The binder, a nanobody, covers a patch of a bacterial N-formylglutamate amidohydrolase that is built mostly from loops, with a few helical residues among them. Charged and polar side chains mingle there with aromatic rings and prolines. All structures and binding effects described here are inferred by computation, and none has been observed experimentally.

Target sequence: MLLHIPHSRTLMPIQYKSLPDLHLARHTDWFTDDLFMIEGAEHFVFPYSRFYADMERLANDPLEAQGMGIFYTQTPWGVTYRDKILPEYEDVMKLHQKWHENLKHATEQQLKDNGYAVLVDCHSFSHHQVTQPESELPDINIGTNAVGTSSALVELITHGFESQGYSVAVDRPYQYAIAPIVDDAFETVMIEINKRCYLTEDFQRSGNYSDTKQAIQRVMKLLLAYEQDHRGYQYL

Starting nanobody sequence: QVQLQESGGGLVQAGGSLRLSCAASGNTYGIDLLGWYRQAPGKEREFVAGIDGVSTFYADSVKGRFTISRDNAKNTVYLQMNSLKPEDTAVYYCAAYSDSLSAIYWGQGTQVTVSS

The two are predicted to dock like this:
């Protein structure tokens, strides 16, 4: 099983003094590198902030022109904090290429070794959406790819969280899961935890952090077992 | 897809006030931020103000003069523009940002003209 954890860290190779601390904090998936990590999976934890390089963005992303593509120059809240300086831009683009090549290579290797692979794209999201009241937002958002996410996988994750008292929505508010282009079929799914489940309003671990981590860890164990049950199966 | 309908632009004297409105309709799911940008003749489009679920954000040039607010029941945001200056003359655009859709959606724009 592969875990993709692109937004958990805040390390900056370069300091951007015009970047507001609040914007960095709001646009970080705090502690997803602790919540989702499990023994028996291969972990892809990006060491830098998405404000340095965004591993979720792909080439030709429509947000690139708005300064929120692979190479961020502007926060979602309208603050320009960075110039596109060619040496730095090239370093970010090389890092992005290597990251996705490594993720593809690891996916291919697990397919070769096991005949089956599951990639989990691990995120958190804010309950502070502008067009949706908090009461209508799920605790867990499952993001799917039409080709790469089976209904059985979605049902397993849904039941795993609902049995623990978490609300679940599929492709609401967010869609998609990262999927390397490989020759053989594999399963991919995104799991987004609502920050209200484990964070305070000042981005600290809440009193619910331990329970939320336990709930996620139980589902991650179900996913490991699911993957092992499918090893060596050839389905049409 | 989200659709944005702007209104409330016009001509006003310096020191006057205007209120812009932007109604969001269609598929409004996954919109993280609604806001206002403006574009003066010969200049790039610039951020003016934005609102998410809990916070408001302002460009430095408008802080203390402009107020963004919303009506959640109508999926509508408002820009109250007070103490208007000739430098505020621009086409004002409503914008919706979605991280998951990797998109910014724009309204048609409304002209604001501040005469000296």
């Amino acid at each position: 099983m592969l875990l993709h954890i692109p937004h958990s860290r805040t390390l900056m190779p370069i300091q951007y003094k015009s970047l507001p601390d609040l914007h960095l904090a709001r646009h970080t998936d705090w502690f997803t590198d602790d919540l989702f990590m499990i023994e028996g999976a291969e972990h892809f934890v990006f060491p830098y902030s998405r404000f340095y390089a965004d591993m979720e963005r792909l080439a030709n992303d429509p947000l690139e022109a708005q300064g929120m593509g692979i190479f961020y120059t502007q926060t979602p809240w309208g603050v320009t904090y960075r110039d596109k300086i060619l040496p730095e831009y090239e370093d970010v683009m090389k890092l992005h290429q290597k990251w996705h090549e490594n993720l593809k290579h690891a996916t291919e290797q697990q397919l070769k070794d096991n005949g089956y692979a599951v990639l989990v794209d691990c995120h958190s999201f804010s309950h502070h959406q502008v067009t949706q009241p908090e009461s209508e937002l799920p605790d867990i958002n499952i993001g799917t790819n039409a080709v790469g996410t089976s209904s059985a996988l979605v049902e397993l994750i849904t039941h795993g969280f609902e049995s623990q008292g978490y609300s679940v929505a599929v492709d609401r508010p967010y869609q998609y899961a990262i999927a390397p282009i490989v020759d053989d079929a594999f399963e991919t799914v995104m799991i987004e935890i609502n920050k209200r489940c484990y964070l305070t309003e000042d981005f600290q671990r809440s009193g619910n952090y331990s329970d939320t981590k336990q709930a996620i860890q139980r589902v991650m164990k179900l996913l490991l077992a699911y993957e092992q049950d499918h090893r060596g199966y050839q389905y049409l | 897809q989200v659709q944005l309908q702007e209104s409330g632009g016009g001509l006003v004297q310096a020191g006057g006030s205007l209120r812009l409105s932007c109604a969001a309709s269609g598929n409004t799911y996954g919109i993280d931020l609604l806001g206002w940008y403006r574009q003066a003749p010969g200049k790039e489009r610039e951020f003016v103000a934005g609102i998410d679920g809990v916070s408001t954000f302002y460009a430095d040039s408008v802080k203390g003069r402009f107020t963004i607010s919303r009506d959640n029941a109508k999926n509508t945001v408002y820009l109250q523009m007070n103490s208007l200056k000739p430098e505020d003359t621009a086409v004002y655009y409503c914008a919706a940002y979605s991280d998951s859709l990797s998109a910014i959606y724009w309204g048609q724009g409304t002209q604001v003209t501040v005469s000296s």

Residues are numbered sequentially along each chain, without an antibody numbering scheme. Each mutant is compared with the baseline, the best design up to that point. The first baseline is the starting nanobody, which the model cannot place reliably on the target.

## Asparagine at 52

Mutating aspartate 52 to asparagine, in the binder's CDR2, gives a design that ranks lower. The mutation removes a negative charge while keeping nearly the same shape. Neither version has a dependable position on the target, so contacts cannot explain the difference.

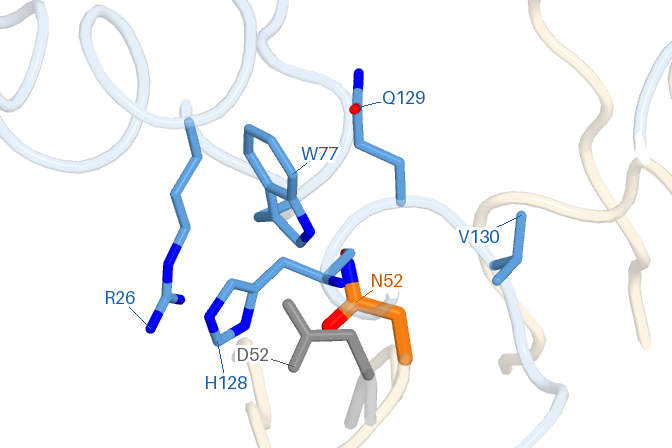
Aspartate 52 (gray) to asparagine (orange), with the target's Arg26, Trp77, His128, Gln129 and Val130 in blue. Throughout, dashed lines are the polar contacts of just the one model drawn; the discussion ignores those that don't recur across predictions.

## Glutamine at 52

With aspartate 52 changed to glutamine, predicted binding is again weaker, and the placement remains uncertain. Two neutral amides of different lengths both fall behind aspartate, which tentatively suggests that the charge is useful.

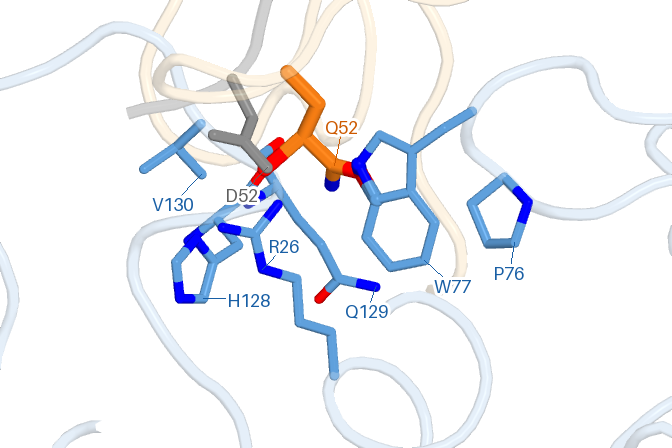
Aspartate 52 to glutamine, with the target's Arg26, Pro76, Trp77, His128, Gln129 and Val130.

## Arginine at 30

Glycine 30 to arginine, in CDR1, is predicted to be deleterious. A long, positive side chain replaces the smallest residue, but with no settled complex the cost cannot be traced to any contact.

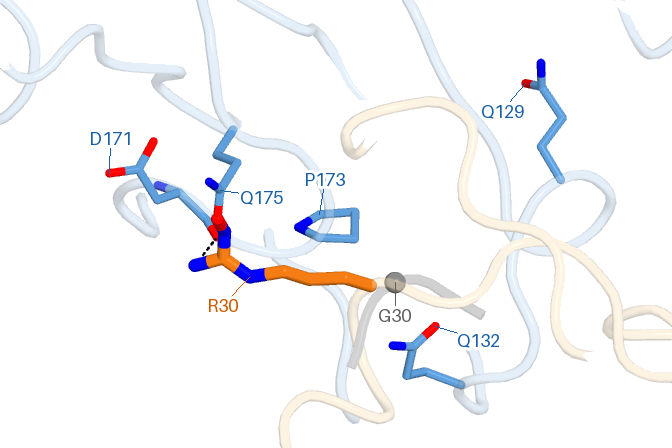
Glycine 30 to arginine, with the target's Gln129, Gln132, Asp171, Pro173 and Gln175.

## Serine at 54

The mutant carrying valine 54 to serine ranks worse. It trades a branched hydrophobic group in CDR2 for a small hydroxyl. The binding mode is still unresolved, and so is the reason for the decline.

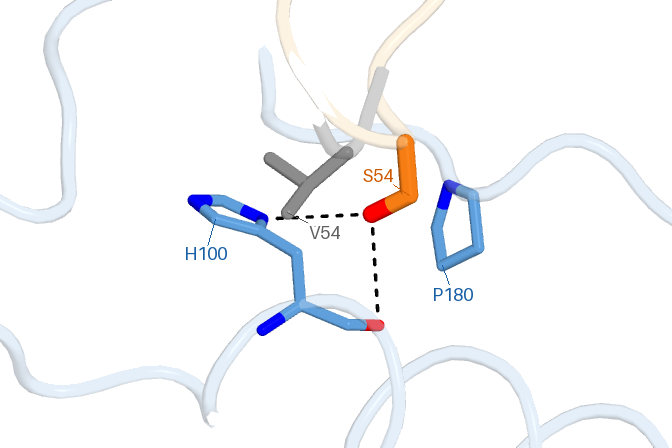
Valine 54 to serine, with the old binder laid onto the new pose and the target's His100 and Pro180 drawn.

## Leucine at 57

Changing phenylalanine 57 to leucine, also in CDR2, makes the modelled interaction weaker. The side chain stays hydrophobic but loses its flat ring. That ring may matter, although neither structure is trustworthy enough to show how.

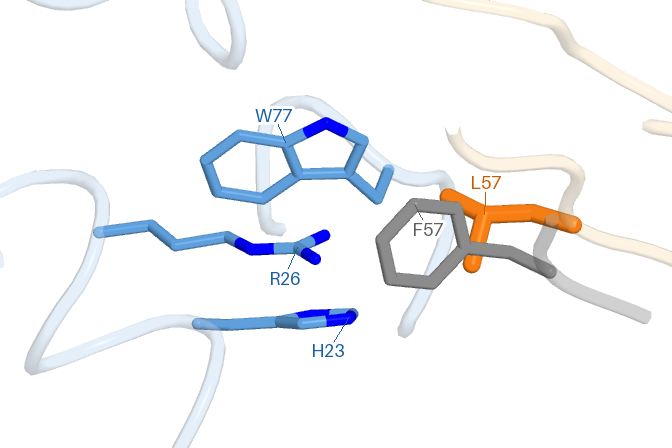
Phenylalanine 57 to leucine, with the target's His23, Arg26 and Trp77.

## Tryptophan at 29

Tyrosine 29 to tryptophan, in CDR1, is predicted to be beneficial, and this mutant becomes the baseline. The nanobody now adopts a credible pose, in which Trp29 rests against the target's Gln132, Glu136, Arg172 and Pro173.

An indole offers a broader face than a phenol, well suited to covering a proline ring and the aliphatic stems of long polar side chains. This extra surface plausibly anchors the loop, though there are no reliable tyrosine contacts for comparison.

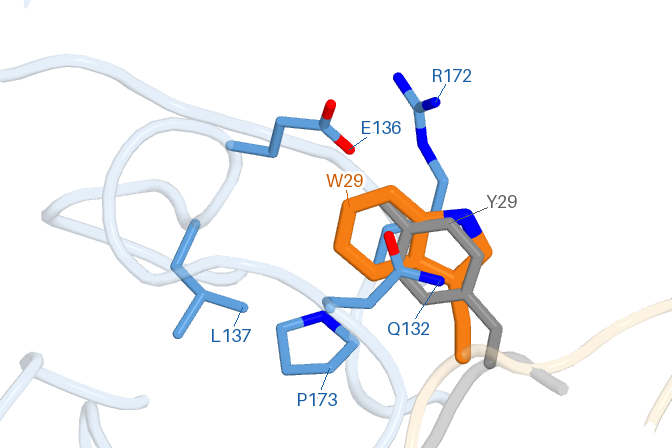
Tyrosine 29 to tryptophan, with the target's Gln132, Glu136, Leu137, Arg172 and Pro173.

## Leucine at 99

When aspartate 99 is mutated to leucine in CDR3, predicted binding is much weaker. In the baseline, Asp99 lies against the target's His27, forms salt bridges with its Arg50 and Arg57, and makes a backbone hydrogen bond to that same Arg57. The target's Asp54 and Glu56 bring like charge nearby.

The leucine mutant has no well-defined pose. A hydrocarbon cannot pair with arginines, and the lost attraction probably outweighs any relief from repulsion.

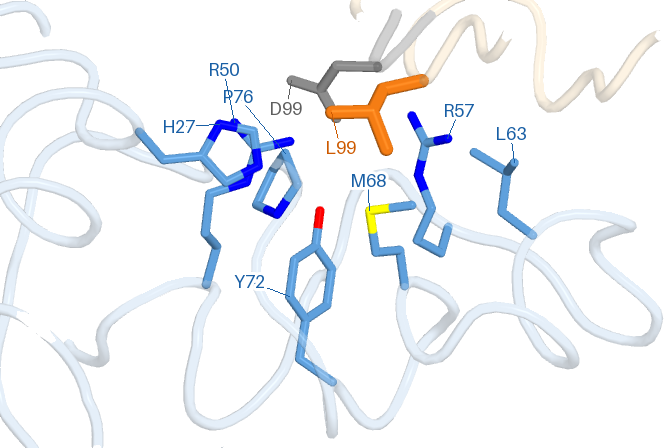
Aspartate 99 to leucine, with the target's His27, Arg50, Arg57, Leu63, Met68, Tyr72 and Pro76.

## Tyrosine at 57

The mutation of phenylalanine 57 to tyrosine ranks higher and joins Trp29 in the baseline. The binder's Phe57 lies against the target's His23 and Trp77. Tyrosine gives up the His23 contact, stays on Trp77 and adds a hydrogen bond to the target's Arg26.

Taken with the earlier leucine mutant, this suggests that the site prefers an aromatic ring, and gains further from a hydroxyl that can reach the arginine.

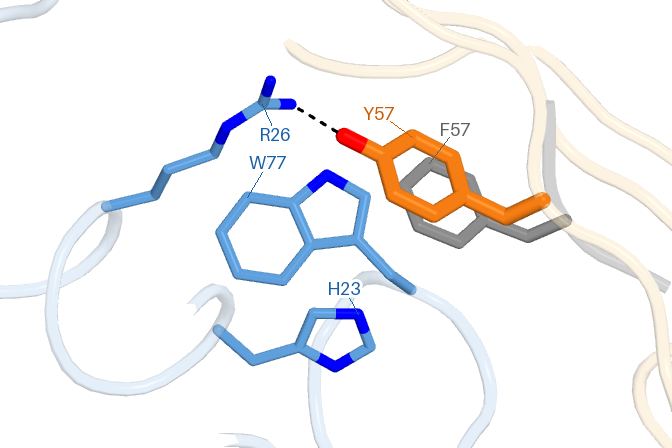
Phenylalanine 57 to tyrosine, with the target's His23, Arg26 and Trp77.

## Glutamate at 98

Serine 98 to glutamate, in CDR3, ranks far lower. Ser98 only grazes the target's Leu63, yet with glutamate the model can no longer position the nanobody convincingly. So faint a contact does not explain the loss. A longer, charged side chain may disturb the loop that presents the binder's Asp99.

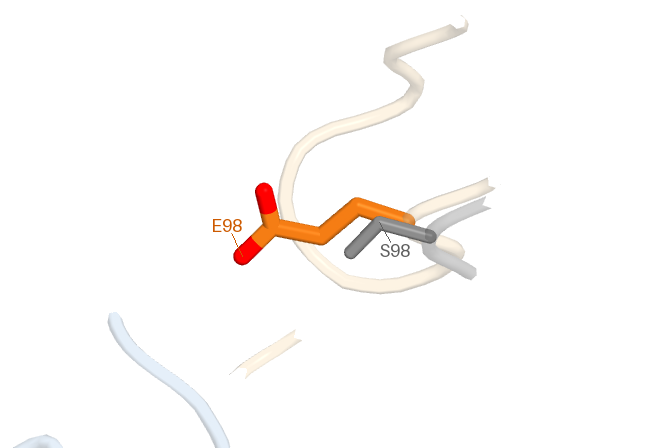
Serine 98 to glutamate, with no target residue close enough to be drawn.

## Glycine at 99

The modelled interaction gets much weaker on mutating aspartate 99 to glycine. The arrangement that holds Asp99 against the target's His27, Arg50 and Arg57 gives way to an uncertain pose. Glycine adds no bulk, so crowding by leucine is unlikely to be the common cause. Both mutants lack the carboxylate, which points to the salt bridges.

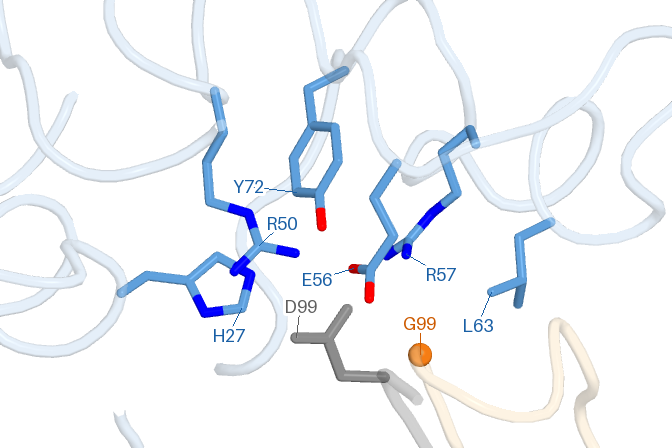
Aspartate 99 to glycine, with the target's His27, Arg50, Glu56, Arg57, Leu63 and Tyr72.

## Aspartate at 30

Glycine 30 to aspartate is predicted to be strongly deleterious. In the baseline, Gly30 forms a main-chain hydrogen bond with the backbone of the target's Pro173, whereas the mutant has no reliable placement. Since arginine also ranks lower here, in the starting background, the sign of the charge is probably not the issue. The close backbone approach may need glycine's small size or conformational freedom.

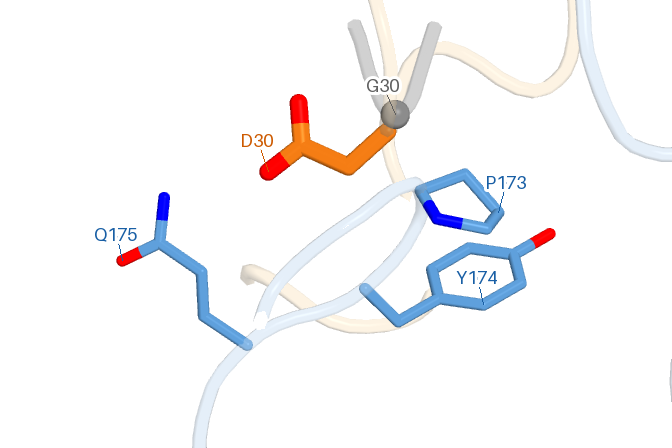
Glycine 30 to aspartate, with the target's Pro173, Tyr174 and Gln175.

## Threonine at 100

For serine 100 to threonine, in CDR3, predicted binding is weaker. Ser100 sits against the target's Tyr174 and hydrogen-bonds to the backbone of its Gln175. Threonine keeps only the Tyr174 contact.

Elsewhere, the binder's Leu101 leaves the target's Gln175 and its Trp106 leaves the target's Gln66, while its Tyr57 picks up the target's His23. The added methyl group may be nudging the loop out of place.

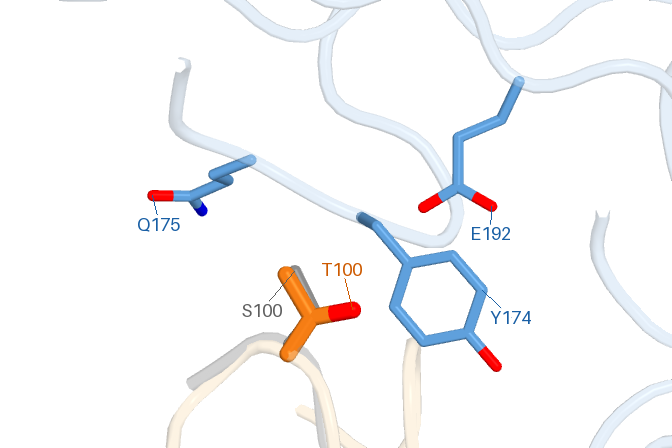
Serine 100 to threonine, with the target's Tyr174, Gln175 and Glu192.

## Glycine at 100

Serine 100 to glycine makes the modelled interaction much stronger and is carried into the baseline. Gly100 merely brushes the target's Tyr174 and Gln175, without serine's hydrogen bond, but the surrounding interface rearranges.

The binder's Leu101 moves from the target's Gln175 to its Tyr174. The binder's Asp32 gains a hydrogen bond to the target's Gln129, and its Val54 meets the target's Arg26. The binder's Asp99 is no longer close to the target's like-charged Asp54, although its Tyr97 loses a hydrogen bond to the target's Arg57.

Threonine and glycine both forfeit serine's hydrogen bond, with opposite results, so that bond cannot be decisive. Size fits better: less side chain here seems to let the nanobody seat more favorably.

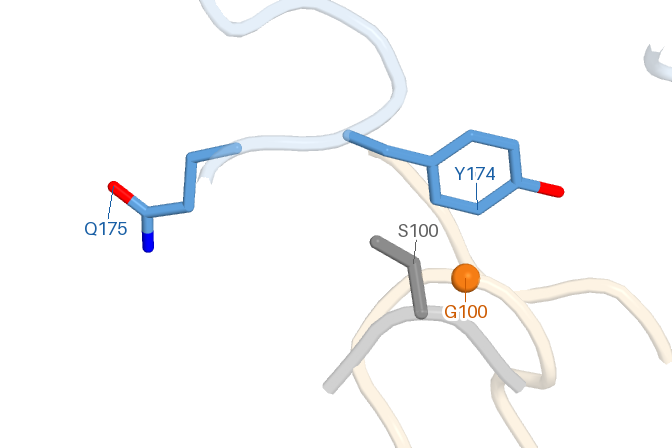
Serine 100 to glycine, with the target's Tyr174 and Gln175.

## Threonine at 98

With serine 98 changed to threonine, the design ranks far worse. Ser98 makes only glancing contact with the target's Leu63 and Tyr174, but one extra methyl group leaves the pose unresolved. The contacts offer little explanation. As glutamate is also very costly, the likely constraint is limited room or the shape of CDR3.

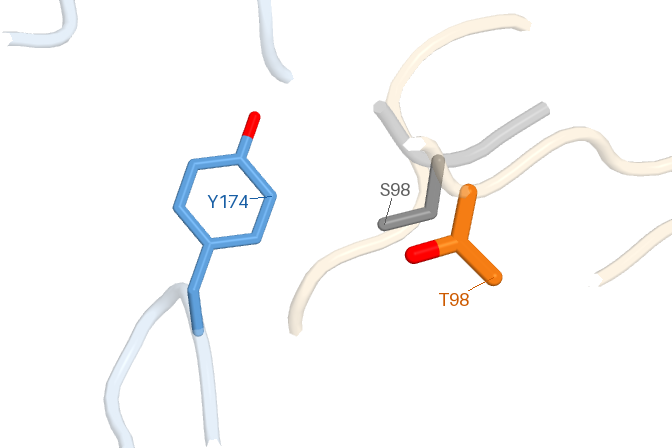
Serine 98 to threonine, with the target's Tyr174.

The best design overall combines tyrosine 29 to tryptophan, phenylalanine 57 to tyrosine and serine 100 to glycine. It ranks far higher than the starting nanobody, and its interface is predicted with confidence.

Final nanobody sequence: QVQLQESGGGLVQAGGSLRLSCAASGNTWGIDLLGWYRQAPGKEREFVAGIDGVSTYYADSVKGRFTISRDNAKNTVYLQMNSLKPEDTAVYYCAAYSDGLSAIYWGQGTQVTVSS

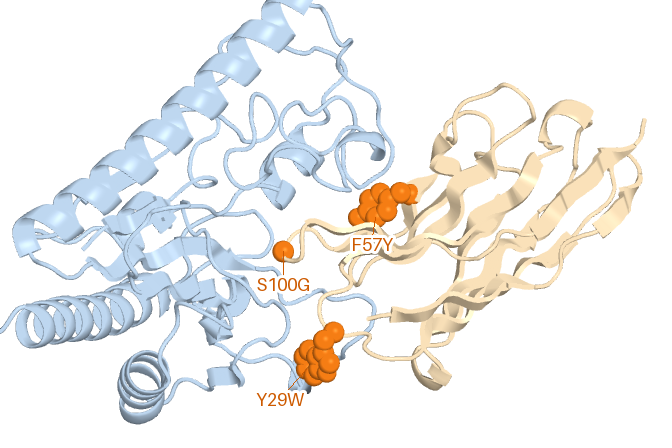
The final complex, with the target in pale blue, the binder in pale orange and the side chains that differ from the start as orange spheres.

The predictions favor a binder that meets this target's arginines with acidic or hydroxyl groups. In CDR3, Asp99 pairs with the target's Arg50 and Arg57. In CDR2, Asp52 forms a salt bridge with the target's Arg26 and a hydrogen bond to its Trp77, consistent with the poorer showing of both amides. The binder's Tyr57 engages the same target residues through its hydroxyl and ring, and Val54 adds nonpolar contact with the target's Arg26 and His128. In CDR1, a broad aromatic at position 29 suits the surface around the target's Arg172 and Pro173.

Other binder residues contribute without having been varied. Ile31 and Leu34 cover the target's Val130, Leu33 and framework Phe47 flank its Trp77, and Tyr97 and Ile104 lie on its Leu63.

Between these contacts, the predictions favor small residues in the binder: glycine at 30 and 100, and serine at 98. They argue against enlarging those positions, removing the charge at 52 or 99, making 54 polar, or giving up the ring at 57.